# Nanobody mutations against a Bacteroidota antibiotic biosynthesis monooxygenase

The surface this nanobody covered on its target, an antibiotic biosynthesis monooxygenase from Bacteroidota, was a mostly helical, lysine-rich stretch running through a loop into a strand. All structures and outcomes here were computed, not measured.

Target sequence: MMRKIKIAKTGLAFPILILTVQTLVSCTKPAVQMESHQKVRLAKLIIDSTQLETYQAMLKEEIEASMRLEPGVMTLYAVAEKDNPAHITILEIYASEDAYKIHLQTPHFIKYKTGTKDMVKSLELVETIPLIPDMKIK

Starting nanobody: QVQLVESGGGLVQAGGSLRLSCVVSGSIGDFTILGWYRQAPGKQRELVAAIGYLGGTDYVDSVKGRFTISKDNAKKTVYLQMNSLKPEDTADYFCNLLPDTDITDGVWGQGTQVTVSS

Folding the sequences together gives this model.
């Protein structure tokens, strides 16, 4: 009776469970997620030209906060057409779909989205496929 | 197809509290932002508070620390708890549902009046 209980409870189960936990730690998330499951899209916007300066200030604040605070936001690269500056395109790269979902819940995104809704005349969201999957924005 | 019905407005003395409710009928999509806006007479409608799909919040500075937005997904209801009310909080309060789609204005409720007497 007494020999079987001590051998079964103390020796083998805990070392194996510790090793399985360490295997989970060896799955480094950042590099695999960035290479495998990035979300890449274009946001194409037409802004009310009478509110363009205000919109750009709010967009700048949102992008700067996103890039500073969210490791899952790889880039939010915004450009305006030179001869038609109310036409704005943003290249959006997120480390994963989960990083995108987290981004949508941040105070800085919510502030931007709700604060600019009356300034945006048109929004087109274009899902894209990276042509060079490991390309970095220098 | 989505409709928003606000309630809970009324007359309250300065320093008092009110809780606004907004019941959503129809389907609430993923990634939706729910918000409370207000419009005082002769003024533009302004954001008061917003809550995202996973519970992230934002507030206009004038209400931070006094107002709290929350939601109950099971009841499809968003709330605005308004504490330490001031006469300048007097306005029509509107609920808005803003989907993560190409629709830029979202869906509005009819509003509920809040009057704060001095």
């Amino acid at each position: 009776m007494m020999r079987k209980i001590k051998i079964a409870k103390t020796g083998l189960a805990f070392p194996i469970l510790i090793l399985t936990v360490q295997t989970l730690v060896s799955c480094t998330k950042p590099a695999v997620q960035m290479e495998s499951h990035q979300k890449v899209r274009l946001a194409k916007l037409i802004i009310d030209s009478t509110q363009l300066e205000t919109y750009q200030a709010m967009l700048k604040e949102e992008i700067e906060a996103s890039m500073r605070l969210e490791p899952g936001v790889m880039t939010l690269y915004a450009v305006a057409e030179k001869d038609n500056p109310a036409h704005i395109t943003i290249l959006e790269i997120y480390a994963s779909e989960d990083a995108y979902k987290i981004h949508l819940q941040t105070p800085h995104f919510i502030k931007y989205k709700t604060g600019t809704k009356d300034m945006v005349k048109s929004l087109e969201l274009v899902e894209t496929i990276p042509l060079i999957p490991d390309m970095k924005i220098k | 197809q989505v409709q928003l019905v606000e309630s809970g407005g009324g007359l309250v003395q300065a320093g008092g509290s009110l809780r606004l409710s907004c019941v959503v009928s129809g389907s609430i999509g993923d990634f939706t932002i729910l918000g409370w806006y207000r419009q005082a007479p002769g003024k533009q409608r302004e954001l008061v508070a917003a809550i995202g799909y996973l519970g992230g919040t934002d507030y206009v500075d004038s209400v931070k620390g006094r107002f709290t937005i929350s939601k109950d997904n099971a009841k499809k209801t968003v709330y605005l708890q308004m504490n330490s009310l001031k006469p300048e909080d007097t306005a029509d309060y509107f609920c808005n549902l803003l989907p993560d789609t190409d629709i830029t204005d979202g869906v509005w409720g009819q509003g509920t009046q809040v009057t704060v007497s001095s």

Numbering is sequential along each chain and follows no antibody scheme. Each design was made from the best one so far, the incumbent, and compared with it.

## F31P and D105P

In the binder, CDR1's F31 rested on target K101 and L104. CDR3's D105 made a salt bridge and a backbone hydrogen bond with target K117, but lay near the like-charged D118. The predicted consequence of two prolines for complex formation was a loss.

No reliable pose emerged. Proline may have distorted either loop, but the two effects could not be separated.

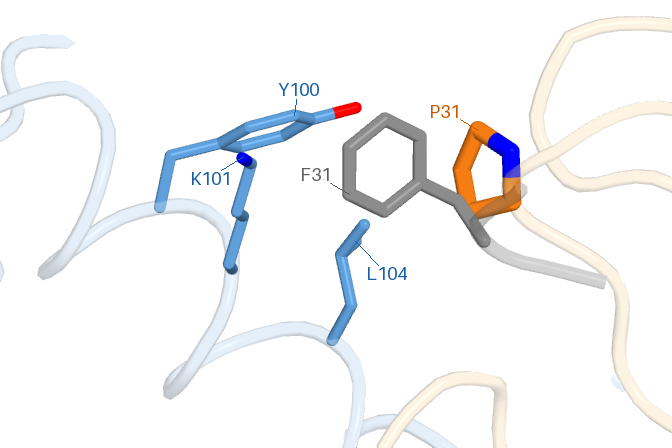
F31P beside target Y100, K101 and L104, with the old side chain gray, the new one orange and target residues blue. In every panel, a dashed line is a polar contact in that particular model; the description keeps to bonds found in a majority of the models.

## G55H and D105Y

Binder G55, in CDR2, only grazed target Q105, while binder D105 paired with target K117. According to the prediction, histidine and tyrosine there made the binder worse at holding the target.

The complex was too uncertain to interpret, though CDR2 may have needed glycine's flexibility.

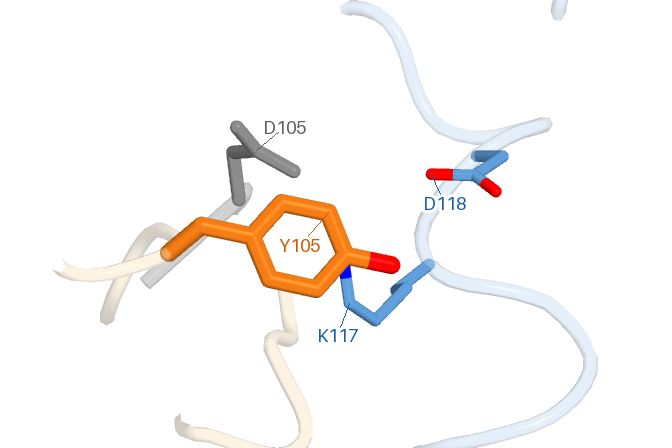
D105Y laid onto the earlier pose, near target K117 and D118.

## G55F and D102F

Phenylalanine replaced both binder G55, beside target Q105, and CDR3's D102, which brushed target L123 and L125. In this variant, predicted recognition of the target was poorer.

The binder could not be placed confidently. A second setback with a bulky residue at 55 suggested a preference for glycine, although neither design isolated it.

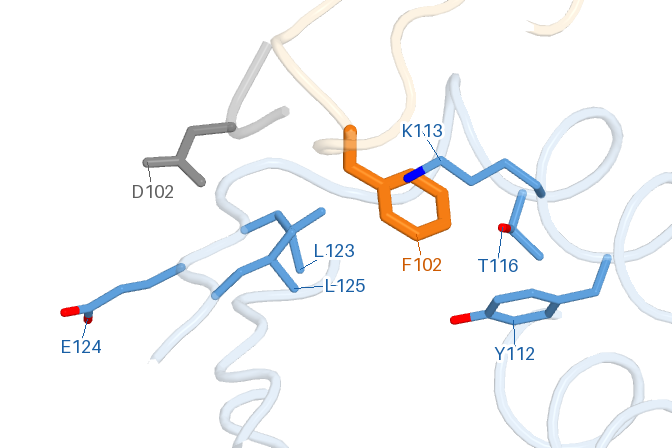
D102F laid onto the earlier pose, with target residues including K113, L123 and L125.

## G56P and L98P

CDR2's G56 lightly touched target Q105 and I110, and CDR3's L98 lay against target K113 and K117. Changing both to proline meant a large loss in predicted complex formation.

There was no dependable pose. Proline restricts the backbone and removes its amide hydrogen, which either loop might have tolerated badly. The starting nanobody remained the incumbent.

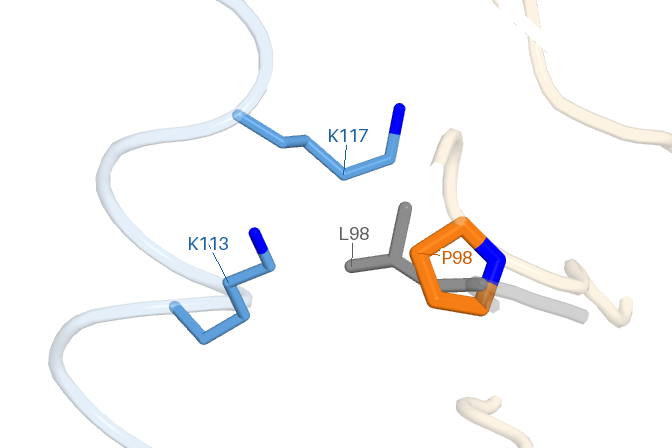
L98P laid onto the earlier pose, beside target K113 and K117.

## G52A

Binder G52, in CDR2, scarcely reached target Q105 and I110. According to the prediction, alanine made the binder far better at holding the target, and this became the incumbent.

The new methyl group packed against both residues. Binder G56 also gained a backbone hydrogen bond to target Q105, while binder D58 and T104 picked up target P107 and V120, respectively. As the only mutation, G52A earned the credit, probably by filling a small gap and settling CDR2 against the helical surface.

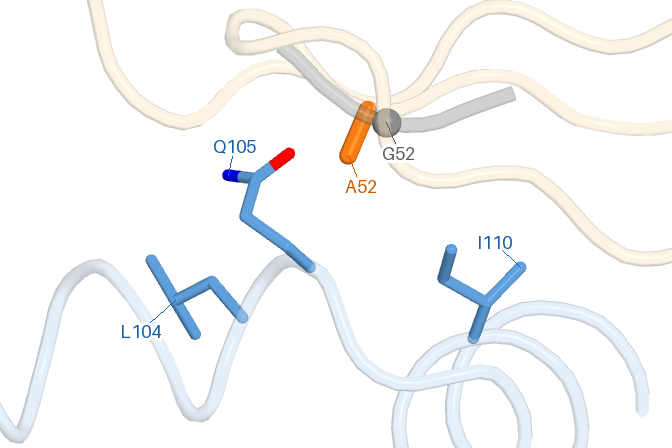
G52A with target L104, Q105 and I110.

## A50Y and T104D

CDR2's A50 made marginal contact with target I110 and T114, and CDR3's T104 leaned on target V120. In the variant with tyrosine and aspartate, modelled recognition was far poorer.

No trustworthy pose resulted. Tyrosine may have been too large for the space, or aspartate a poor neighbor for a nonpolar valine.

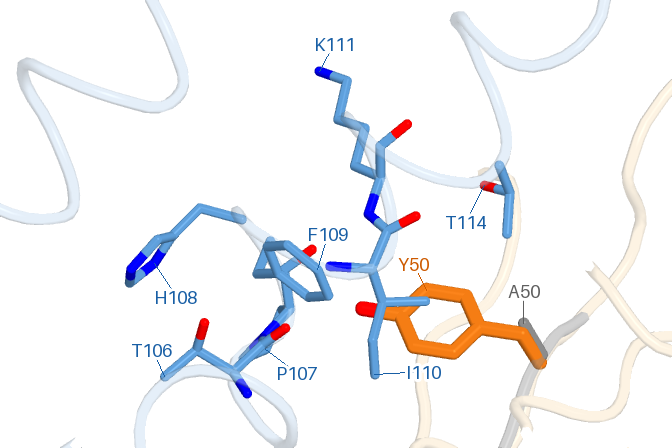
A50Y laid onto the earlier pose, among target residues including P107, I110 and T114.

## I33M and D58T

CDR1's I33 sat against target I110 and K113, and CDR2's D58 against target P107 and I110. For complex formation, the computed result of methionine and threonine was a loss.

Binder M33 added target F109, while T58 traded target P107 for K111. Binder Y37 and A50 gained contacts with target T114, and binder T104 let go of target V120. These contacts did not explain the decline.

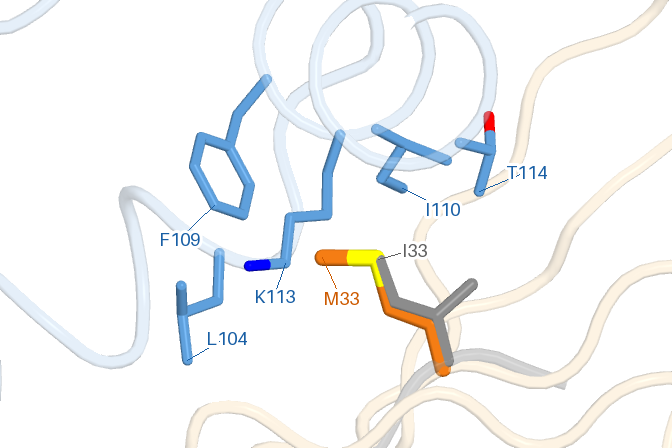
I33M with target L104, F109, I110, K113 and T114.

## I33G and G56A

Binder I33 covered target I110 and K113, and binder G56 made a backbone hydrogen bond to target Q105. Glycine at 33 and alanine at 56 were predicted to leave the binder far worse at holding the target.

The pose was unreliable. Stripping away a hydrophobic side chain could have been responsible, as could constraining a CDR2 glycine.

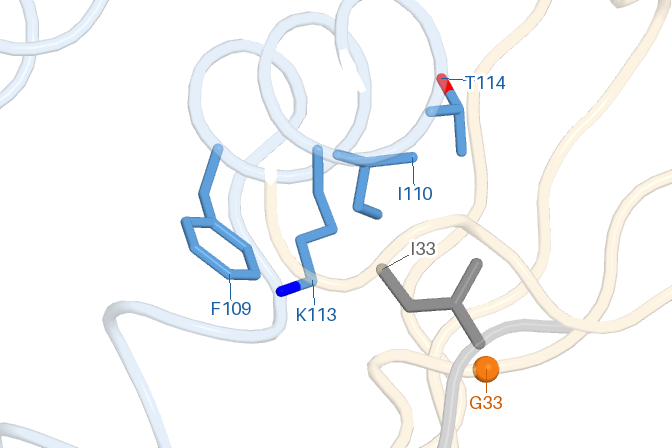
I33G laid onto the earlier pose, near target F109, I110, K113 and T114.

## Y53S and D100I

CDR2's Y53 only skimmed target Q105. CDR3's D100 formed a salt bridge with target R41 and a hydrogen bond with target Y100. In this variant, predicted recognition was better, and both mutations joined G52A in the incumbent.

Binder S53 remained peripheral, but I100 packed against target L104, F109 and K113, with a backbone hydrogen bond to K113. Binder I33 and L98 gained target T114 and binder T101 reached target L125, while the contact between binder T104 and target V120 disappeared. Covering a hydrophobic patch plausibly outweighed the lost polar pairs, though Y53S may have contributed.

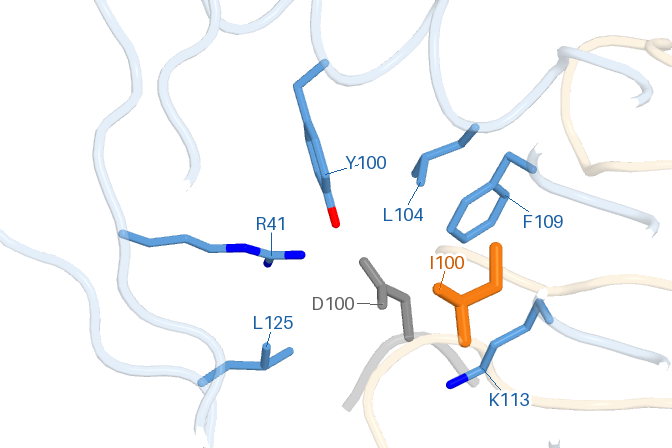
D100I with target R41, Y100, L104, F109, K113 and L125.

## L54S and L98Y

CDR2's L54 held target Q105 through packing and a backbone hydrogen bond, and binder L98 lay across target K113, T114 and K117. Serine and tyrosine brought a large loss in modelled complex formation.

Binder S54 still touched and hydrogen-bonded to target Q105, but that glutamine lost its packing with binder A52 and its backbone hydrogen bonds with G55 and G56. Binder Y98 kept both target lysines but not T114. Despite a few new contacts elsewhere, a loosened CDR2 network seemed the likeliest cause.

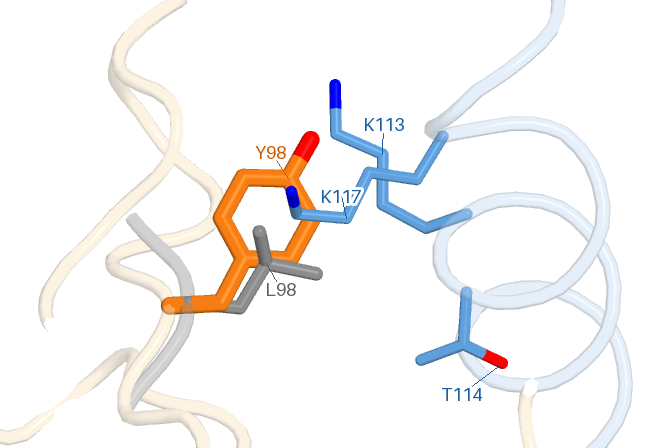
L98Y with target K113, T114 and K117.

## D58Y and D105K

Binder D58 touched target P107 and I110, and binder D105 still bridged to target K117, close to D118. According to the prediction, tyrosine and lysine made the binder better at holding the target, so both were carried forward.

Binder Y58 spanned target P107, I110 and K111, whereas K105 had no stable partner. Binder I103 moved from target S122 to K113 and K117, and framework W108 also gained target K117. The salt bridge was thus dispensable here. The gain may have come from broader aromatic packing, relief of repulsion with target D118, or both.

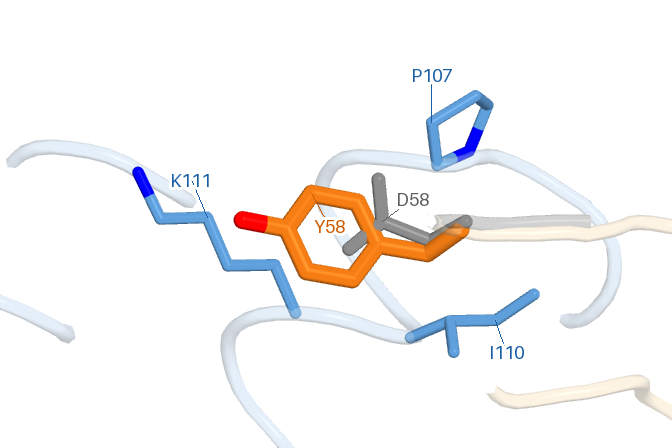
D58Y with target P107, I110 and K111.

## A52D and L98I

Binder A52 nestled against target Q105 and I110, and binder L98 against target K113, T114 and K117. With aspartate and isoleucine in their places, computed recognition was far poorer.

The pose shifted, and neither new residue held a steady contact. Binder I33 lost target I110, and binder L54 and G55 lost their backbone hydrogen bonds to target Q105. Putting a charge where a methyl group fitted was a plausible cause, though isoleucine's different branching could also have mattered.

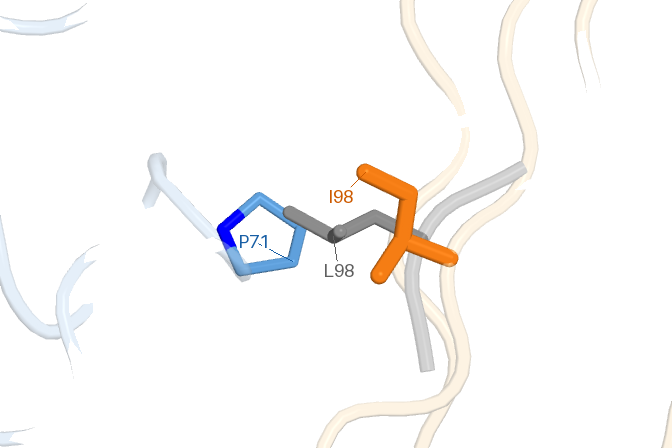
L98I with target P71, the old binder laid onto the new pose.

## L98Y and I100Y

Tyrosines replaced binder L98, on target K113, T114 and K117, and binder I100, on target L104, F109 and K113. This made essentially no difference to predicted complex formation, and the incumbent stayed.

The rings kept most of that packing, but not the T114 contact or the backbone hydrogen bond to target K113. Binder I103 slid from the target lysines back to S122. Tolerance of L98Y here pointed toward L54S in the earlier loss, although the backgrounds differed.

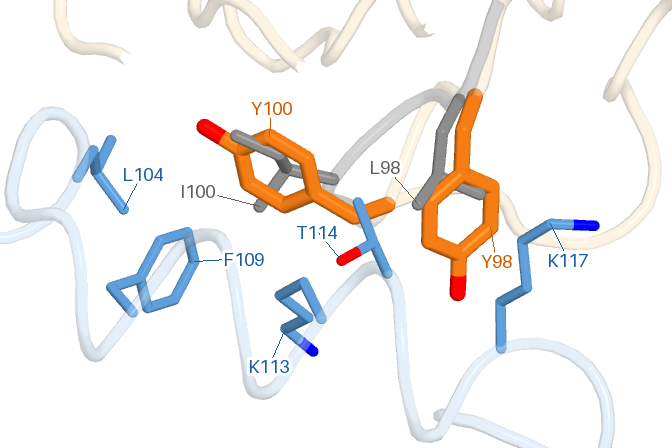
I100Y and L98Y with target L104, F109, K113, T114 and K117.

## I100V

Binder I100 contacted target L104, F109 and K113. According to the prediction, shortening it to valine made the binder no better or worse at holding the target, so isoleucine stayed.

Valine lost target L104 but retained F109, K113 and the backbone hydrogen bond, which apparently sufficed.

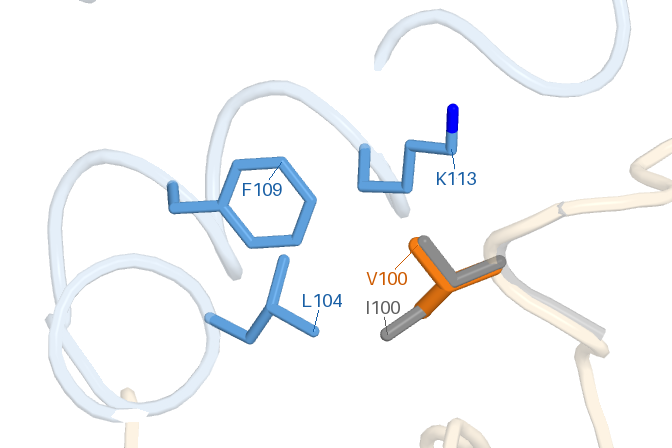
I100V with target L104, F109 and K113.

## F31E and I103P

CDR1's F31 rested on target L104, and CDR3's I103 on target K113, K117, V120 and L123. In this variant, predicted recognition was better, and both mutations were kept.

Binder E31 retained target L104 and added packing and a hydrogen bond with target Y100. Binder P103 kept every partner except target K113. The added hydrogen bond, a usefully stiffened CDR3, or both might have explained the gain.

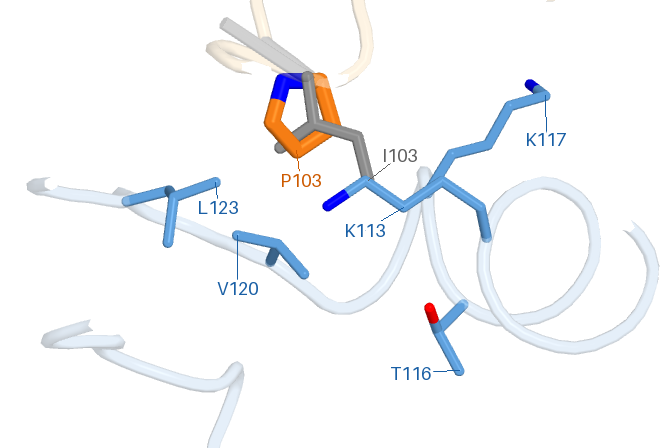
I103P with target K113, T116, K117, V120 and L123.

## F31E, G52A, Y53S, D58Y, D100I, I103P and D105K together

The best design overall carried these seven mutations. Its interface was confidently modelled, and it was predicted to bind far better than the starting nanobody.

Final sequence: QVQLVESGGGLVQAGGSLRLSCVVSGSIGDETILGWYRQAPGKQRELVAAIASLGGTYYVDSVKGRFTISKDNAKKTVYLQMNSLKPEDTADYFCNLLPITDPTKGVWGQGTQVTVSS

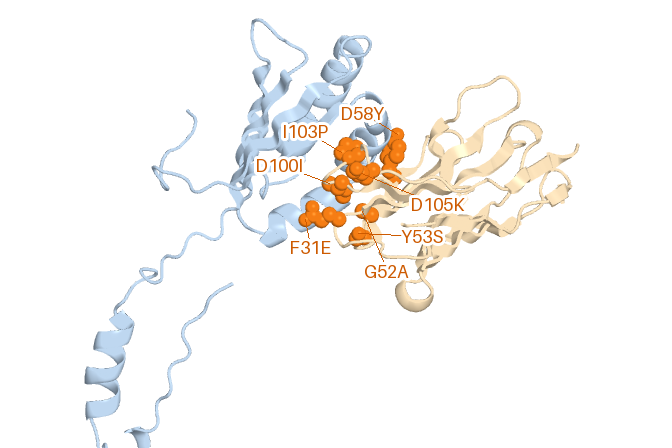
The whole final complex, with the target pale blue, the binder pale orange and side chains that differ from the start as orange spheres.

The predictions favored a close-fitting CDR2, with alanine at binder position 52 against target Q105 and I110, and residues 54 to 56 making backbone hydrogen bonds to that glutamine. G52A was the only gain traced to a single mutation.

Around it, they favored hydrophobic packing, which the long aliphatic stems of the target's lysines can also support. Binder I33 covered target I110 and K113, binder Y58 spanned target P107, I110 and K111, and binder L98 joined framework Y37, L47 and W108 over target K113, T114 and K117. At binder position 100, facing target F109, isoleucine, valine or tyrosine (alongside L98Y) served about equally. At the edges, the favored design placed a hydrogen-bonding glutamate at 31 and a proline at 103, and needed no salt bridge from 105.

The predictions disfavored designs with bulk at binder positions 50 or 55, aspartate at 52 or 104, serine at 54, replacements for I33 or G56, or proline at 31, 98 or 105. Each of those warnings came from paired mutations, so none was established for one residue alone.